# Interface swaps in a minibinder against a DUF86 domain-containing protein

The target was a DUF86 domain-containing protein from unclassified Acidobacteriota.

Target sequence: MVADADIVRDRESHIRRYVGDLRDMAGISEAAFLENRERQYAVLHALQLAIEASVDIATHICAADNLGIPSSYAEAFDLLERAGIVDSTVATELRGMARFRNRIVHFYGEIDLRLVYGLLHNHLEDFDRYLAAIERYLSRKA

Starting binder sequence: SEEKEAEAALSFLRDLFFGVVGDSPADVTKESLEEYKRDAEKIAEKIDTPELHEFLAAINAELAKQ

Folding the sequences together gives this model.
């Protein structure tokens, strides 16, 4: 339990850092974002890392609570939803982000930058809601 | 900051390049290498790190194979 909480909170600190970076980079118009390759790469970097850290927390909890072994990043969030750890809204958004992260890794030249811009401006709060749900879970286990 | 953003961009671009060269070398083209080089040179206007120099050297080494 103590080791699990330390691992989870380490990943939470990383998520907060990456989301903060994303918020700092969100102050840009869509037109300017589409013309700025450096900003695009930096945003993709931070998104990938925030999503991976979120999955790390989910898979750790799945193992600790015997919720199953997820076969994909998206299933990790399914298992948390079924256990009542995250609600359906948070789970749906994080599954979408997991599928997007798979595109970053497998389809480098086919990333929809307008979708990325939308994530940057409309969906960063989903990470905050996830972190709140994880902290509630940790409080129940204490 | 402009430097922090450039470092994040470099990290992403390095991971992409080394992943393709290591895992999918048939997908490496002269056009793609020249694009990596242009992007790296723009980043170099803002930062000067060992990782950047290593990346530029690796790109130039792959270009020499073309």
């Amino acid at each position: 339990m103590v080791a699990d909480a330390d691992i989870v909170r380490d990943r939470e600190s990383h998520i907060r850092r990456y989301v903060g970076d994303l918020r700092d980079m969100a102050g840009i118009s869509e037109a300017a974002f589409l013309e700025n390759r450096e900003r695009q790469y930096a945003v993709l970097h931070a998104l990938q890392l925030a999503i991976e850290a979120s999955v790390d927390i989910a898979t750790h909890i799945c193992a600790a609570d015997n919720l199953g072994i997820p076969s994909s990043y998206a299933e990790a969030f399914d298992l948390l939803e079924r256990a009542g750890i995250v609600d359906s809204t948070v789970a749906t958004e994080l599954r979408g982000m997991a599928r997007f992260r798979n595109r970053i890794v497998h389809f480098y030249g086919e990333i929809d930058l307008r979708l990325v811009y939308g994530l940057l401006h409309n969906h960063l709060e989903d990470f905050d809601r996830y972190l709140a749900a994880i902290e509630r879970y940790l409080s129940r286990k204490a | 900051s402009e430097e922090k953003e450039a470092e994040a961009a470099l990290s992403f671009l390095r991971d992409l390049f080394f992943g393709v060269v290591g895992d999918s070398p048939a997908d490496v083209t002269k056009e793609s290498l020249e694009e990596y080089k242009r992007d790296a040179e723009k980043i170099a206007e803002k930062i000067d790190t060992p990782e950047l120099h290593e990346f530029l050297a690796a790109i130039n080494a792959e270009l020499a194979k073309q």

All structures and binding effects were computed rather than measured, and may be mistaken.

## Both binder helices, from target Arg37 to Tyr108

Round 1 introduced Leu16Met+Val20Thr, and the predicted verdict was a greatly impaired binder. Both original side chains had rested on target Tyr108, and the variant could not be placed reliably. A more flexible methionine and a more polar threonine may have suited that ring poorly, but their effects were not separated.

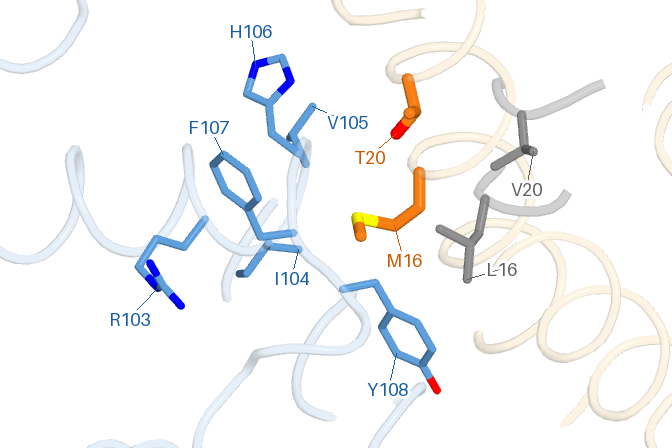
Leu16Met+Val20Thr near target Ile104 and Tyr108, with old side chains gray, new ones orange and target residues blue. Dashes in these pictures mark polar contacts in a single prediction; the description keeps to bonds found in a majority of the models.

In round 2, Ala9Gln was predicted to make binding much weaker. Binder Ala9 had sat against target Glu38, and no dependable complex emerged with glutamine, suggesting little room for a longer side chain.

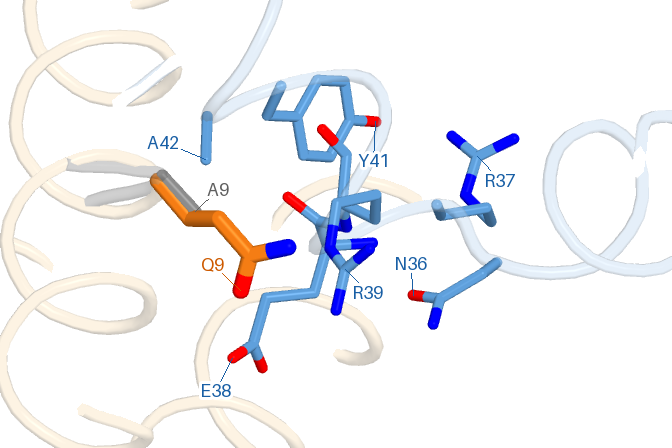
Ala9Gln, overlaid on the earlier pose, near target Glu38, Tyr41 and Ala42.

In round 3, modelled engagement by the Glu5Ser+Asp39Gln variant waned sharply. Binder Glu5 had formed a salt bridge with target Arg39, while binder Asp39 had paired with target Arg37 and hydrogen-bonded to target Tyr41. Removing both charges plausibly explained the uncertain binding mode, although neither swap could be blamed alone.

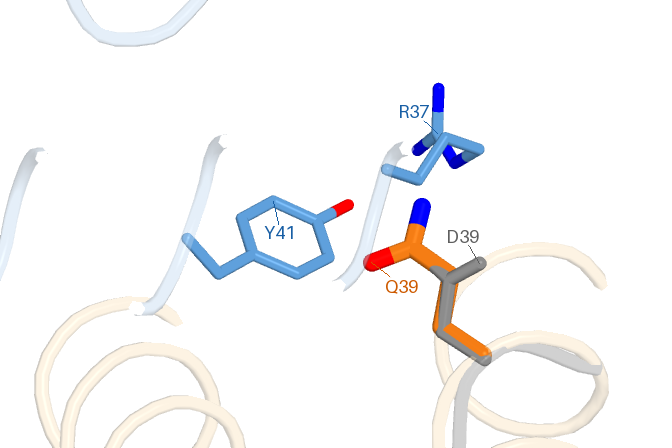
Asp39Gln, overlaid on the earlier pose, beside target Arg37 and Tyr41.

In round 4, Asp15Glu seemed favorable to predicted binding, and the variant replaced the starting design as the baseline. Binder Asp15 had made no steady contact, whereas glutamate hydrogen-bonded to target Gln48. The extra methylene probably brought the same carboxylate within reach of the amide.

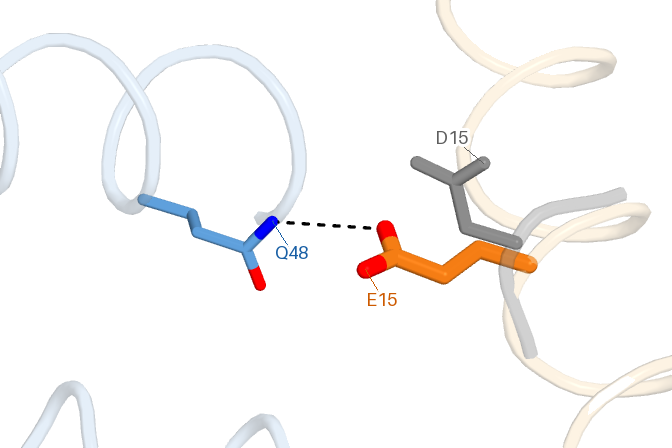
Asp15Glu beside target Gln48.

## Around target Glu38

With Ala9Leu in place in round 5, computed binding was far weaker than for the baseline. Alanine's contact with target Glu38 gave way to an unresolved arrangement. Leucine is nonpolar, so the difficulty it shared with glutamine was more likely size than polarity.

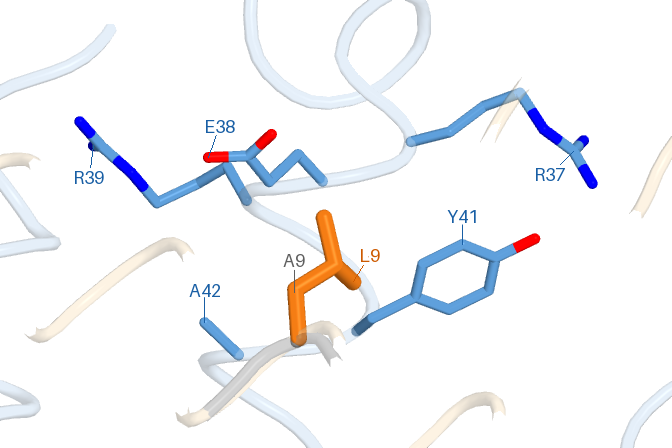
Ala9Leu, overlaid on the earlier pose, near target Glu38, Tyr41 and Ala42.

The Glu2Gln+Lys42Met variant of round 6 looked like a worse binder in the prediction. Binder position 2 still only grazed target Glu38, while Met42 lay against it more fully than lysine had. Binder Ser11 gained contact with target His45, but binder Phe12 and Asp39 lost their packing against target Tyr108 and Arg37, respectively. Those losses, or removing a positive charge near Glu38, may have outweighed the gains.

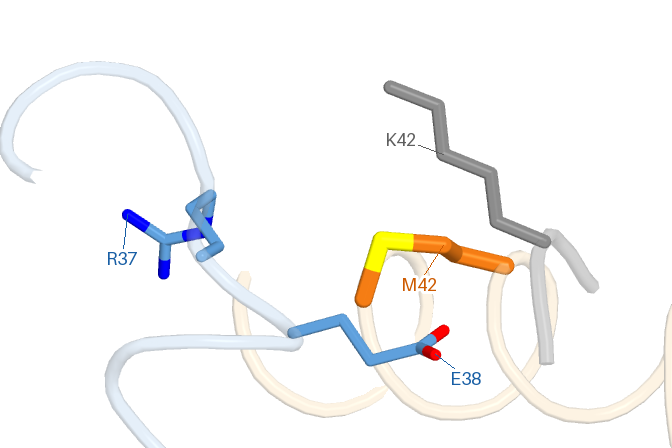
Lys42Met beside target Arg37 and Glu38.

For Glu2Met+Glu15Asp in round 7, the computed verdict was a severely impaired binder. The swaps removed a peripheral charge near target Glu38 and shortened the side chain that had reached target Gln48. Losing that hydrogen bond may have contributed, but no trustworthy structure was available to show it.

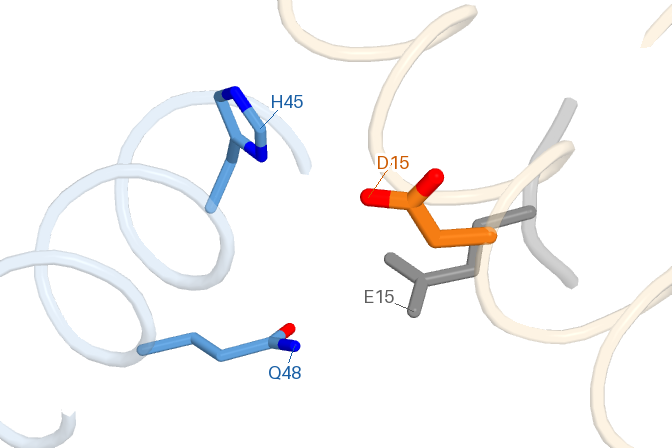
Glu15Asp near target His45 and Gln48.

Round 8 predicted that Ala9Val+Lys42His would make binding much weaker. Binder Ala9 had pressed against target Glu38 and binder Lys42 had skimmed it; the variant's placement was uncertain. Branched valine could have crowded the site or destabilized the helix, although histidine might also have contributed.

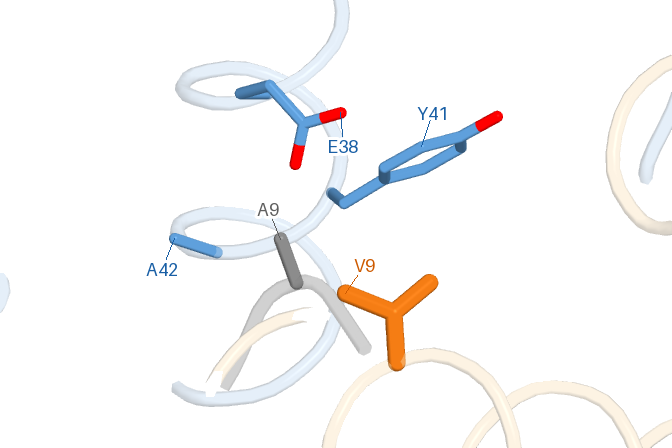
Ala9Val near target Glu38, Tyr41 and Ala42.

## The target Tyr41 surface and its margins

In round 9, predicted engagement by the Leu13Phe variant fell steeply. Binder Leu13 had lain against target Tyr41, and phenylalanine yielded no reliable complex. Aromatic rings can pair well, but this space perhaps could not accommodate a larger, rigid group.

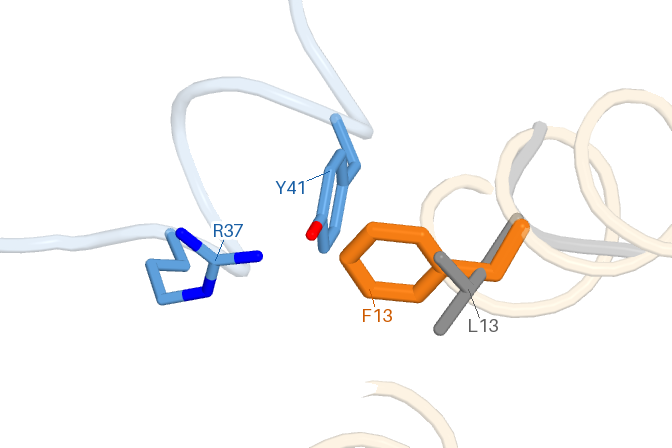
Leu13Phe, overlaid on the earlier pose, beside target Arg37 and Tyr41.

In round 10, Phe12Met appeared favorable to modelled binding and joined Asp15Glu in the baseline. Methionine kept phenylalanine's contacts with target Tyr41, Leu44, His45 and Ile104 but gave up Tyr108. Binder Ser11 also came against target His45, and binder Leu16 against target Tyr41. A slimmer, flexible hydrophobic side chain may have let the neighboring helix turns settle more snugly.

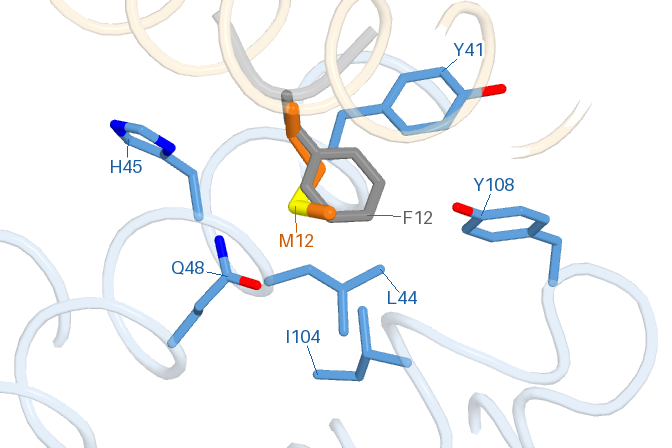
Phe12Met among target Tyr41, Leu44, His45, Ile104 and Tyr108.

With Glu2Phe in round 11, predicted binding was far weaker than for the baseline. Either side chain merely brushed target Glu38, while binder Glu15 and Leu16 gained contacts with target Val105 and Ile104, respectively. The contacts did not explain the decline.

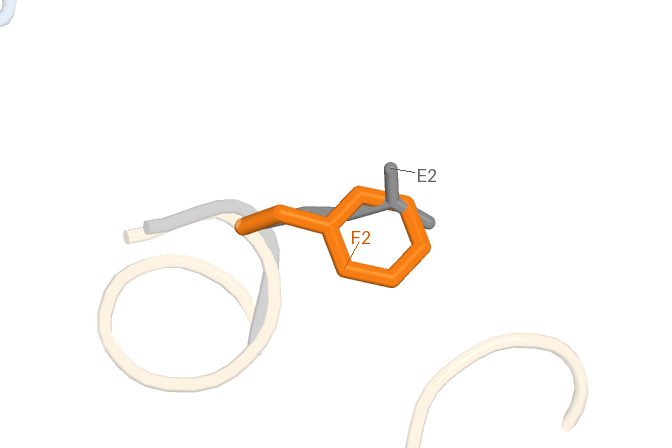
Glu2Phe, with no target residue close enough to be drawn.

The Glu15Asp+Glu35Val variant of round 12 was modelled as a much worse binder. Binder Glu15 had hydrogen-bonded to target Gln48, and binder Glu35 had formed a salt bridge with target Arg37. Aspartate has less reach and valine no charge, so both links were probably compromised, although the variant's position remained unresolved.

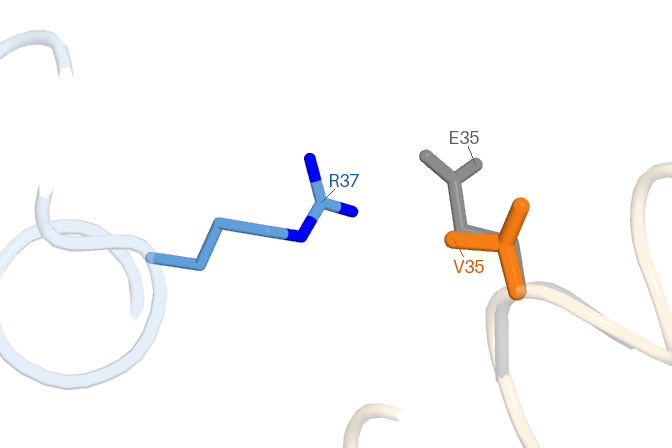
Glu35Val, overlaid on the earlier pose, beside target Arg37.

Round 13 tested Ala9Gly, with a predicted verdict of greatly impaired binding. Glycine removed the methyl group beside target Glu38, and no dependable arrangement emerged. Since larger residues had also fared badly, alanine probably offered both a close fit and helix stability.

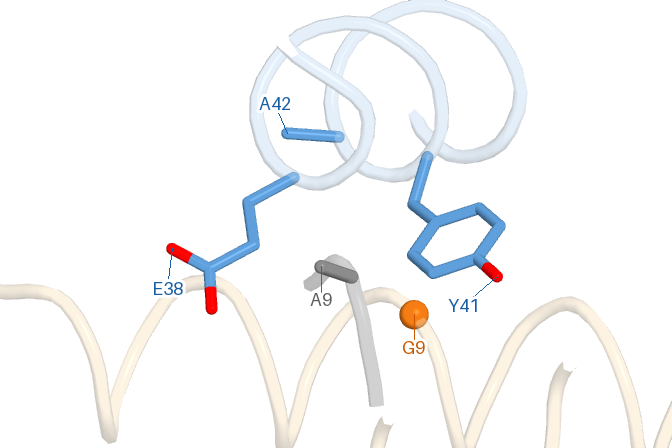
Ala9Gly near target Glu38, Tyr41 and Ala42.

## The patch at target Ile104 and Tyr108

In round 14, Leu16Tyr was expected to make binding much weaker. Tyrosine retained leucine's contacts with target Tyr41 and Tyr108, added Leu44 and Ile104, and hydrogen-bonded to the Ile104 backbone. These gains did not account for the outcome; strain from fitting a bulky ring was one possible cost.

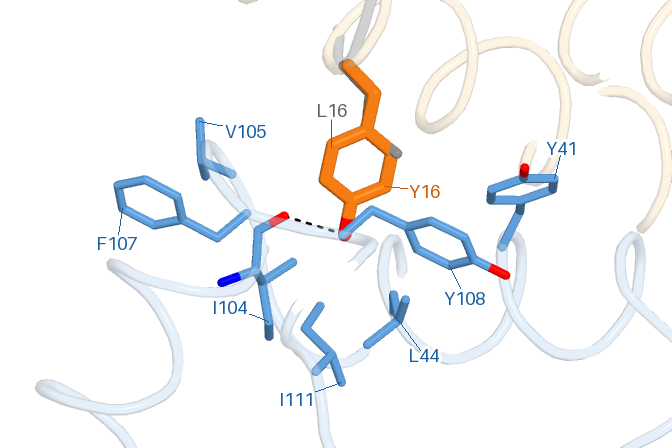
Leu16Tyr among target Tyr41, Leu44, Ile104 and Tyr108.

In round 15, computed engagement by the Leu16Trp variant waned greatly. Leucine had fitted against target Tyr41 and Tyr108, whereas tryptophan left the binder without a credible placement. Together with round 14, this suggested that large aromatic groups suited the patch poorly.

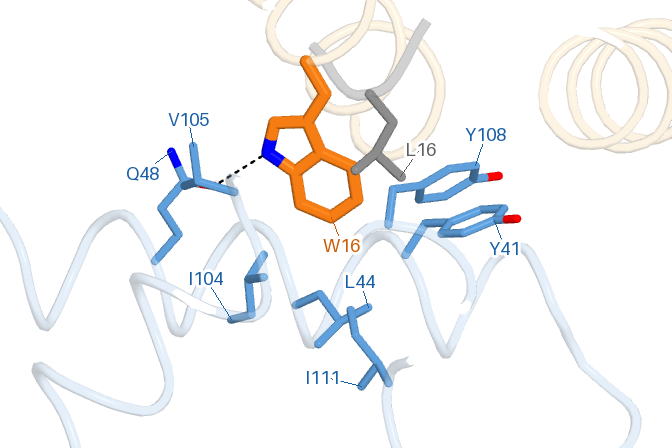
Leu16Trp among target Tyr41, Leu44, Ile104 and Tyr108.

## The binder's N-terminal turns and the target Arg37 edge

In round 16, Ala6Gly seemed unfavorable to predicted binding. Alanine had scarcely met target Glu38, while glycine formed a backbone hydrogen bond to it. Glycine's low helix propensity may have cost more than that bond supplied.

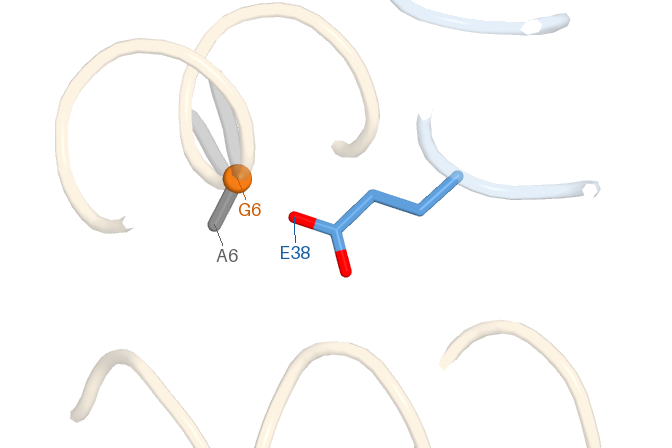
Ala6Gly beside target Glu38.

With Ala6Gly+Ala9Asn in round 17, modelled binding was far weaker than for the baseline. Both alanines had bordered target Glu38, and the variant gave no reliable complex. Ala6Gly alone had been less damaging, which suggested that asparagine added a penalty, perhaps through crowding.

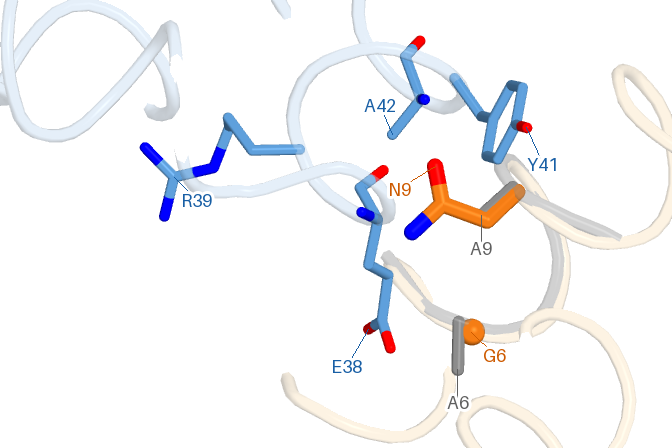
Ala6Gly+Ala9Asn, overlaid on the earlier pose, near target Glu38, Arg39 and Ala42.

The Glu2Asn variant of round 18 looked neither better nor worse in the prediction and was not retained. Asparagine, like glutamate, only skirted target Glu38. Given round 11, this position may have preferred a polar residue without needing a charge.

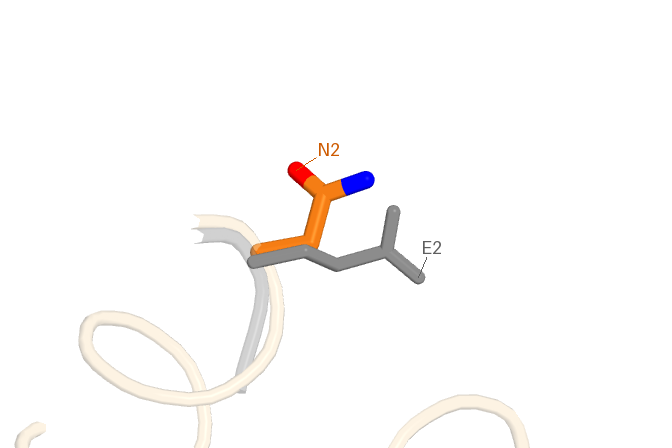
Glu2Asn, with no target residue near enough to be shown.

Round 19 introduced Ala8Leu+Glu35Gln; the predicted verdict was an improved binder, and both swaps were kept. Binder Leu8 retained alanine's contact with target Ala42 and exchanged target His45 for Asp21, while binder Ala9 gained contact with target Ala42. Binder Gln35 still lay against target Arg37, without glutamate's salt bridge. Leucine may have filled spare space, but neither swap was tested alone.

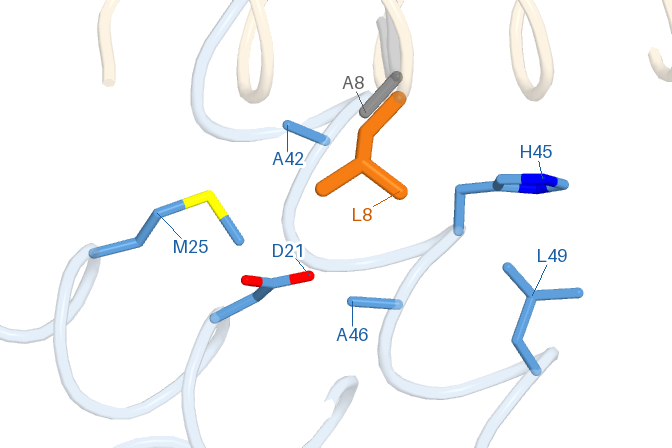
Ala8Leu near target Asp21, Met25, Ala42 and His45.

## The interface as a whole

The best design carried Ala8Leu+Phe12Met+Asp15Glu+Glu35Gln. It was predicted to bind far better than the starting design, with a confidently modelled interface.

Final binder sequence: SEEKEAELALSMLRELFFGVVGDSPADVTKESLEQYKRDAEKIAEKIDTPELHEFLAAINAELAKQ

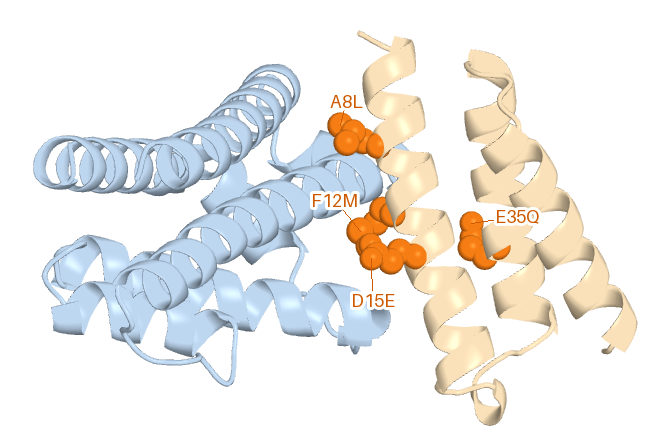
The final complex, with the target pale blue, the binder pale orange and side chains that differ from the start as orange spheres.

The predictions favored a first binder helix with nonaromatic hydrophobic side chains at its center: Met12, Leu13 and Leu16 together covered target Tyr41, Leu44, His45, Ile104 and Tyr108. They also favored alanine at binder position 9, against target Glu38 and Ala42, and glutamate at 15, long enough to reach target Gln48. Binder Leu8 and Gln35 were supported only as a pair.

Complementary charges surrounded this core, with binder Lys4, Glu5, Asp39 and Lys46 paired to target Asp21, Arg39, Arg37 and Glu38, respectively, although none was probed alone. The predictions disfavored every tested replacement of binder Ala9, aromatic rings at positions 2, 13 and 16, glycine at 6, and neutralizing Glu5 and Asp39 together. Overall, they favored side chains of suitable size and reach over those that simply touched more of the target.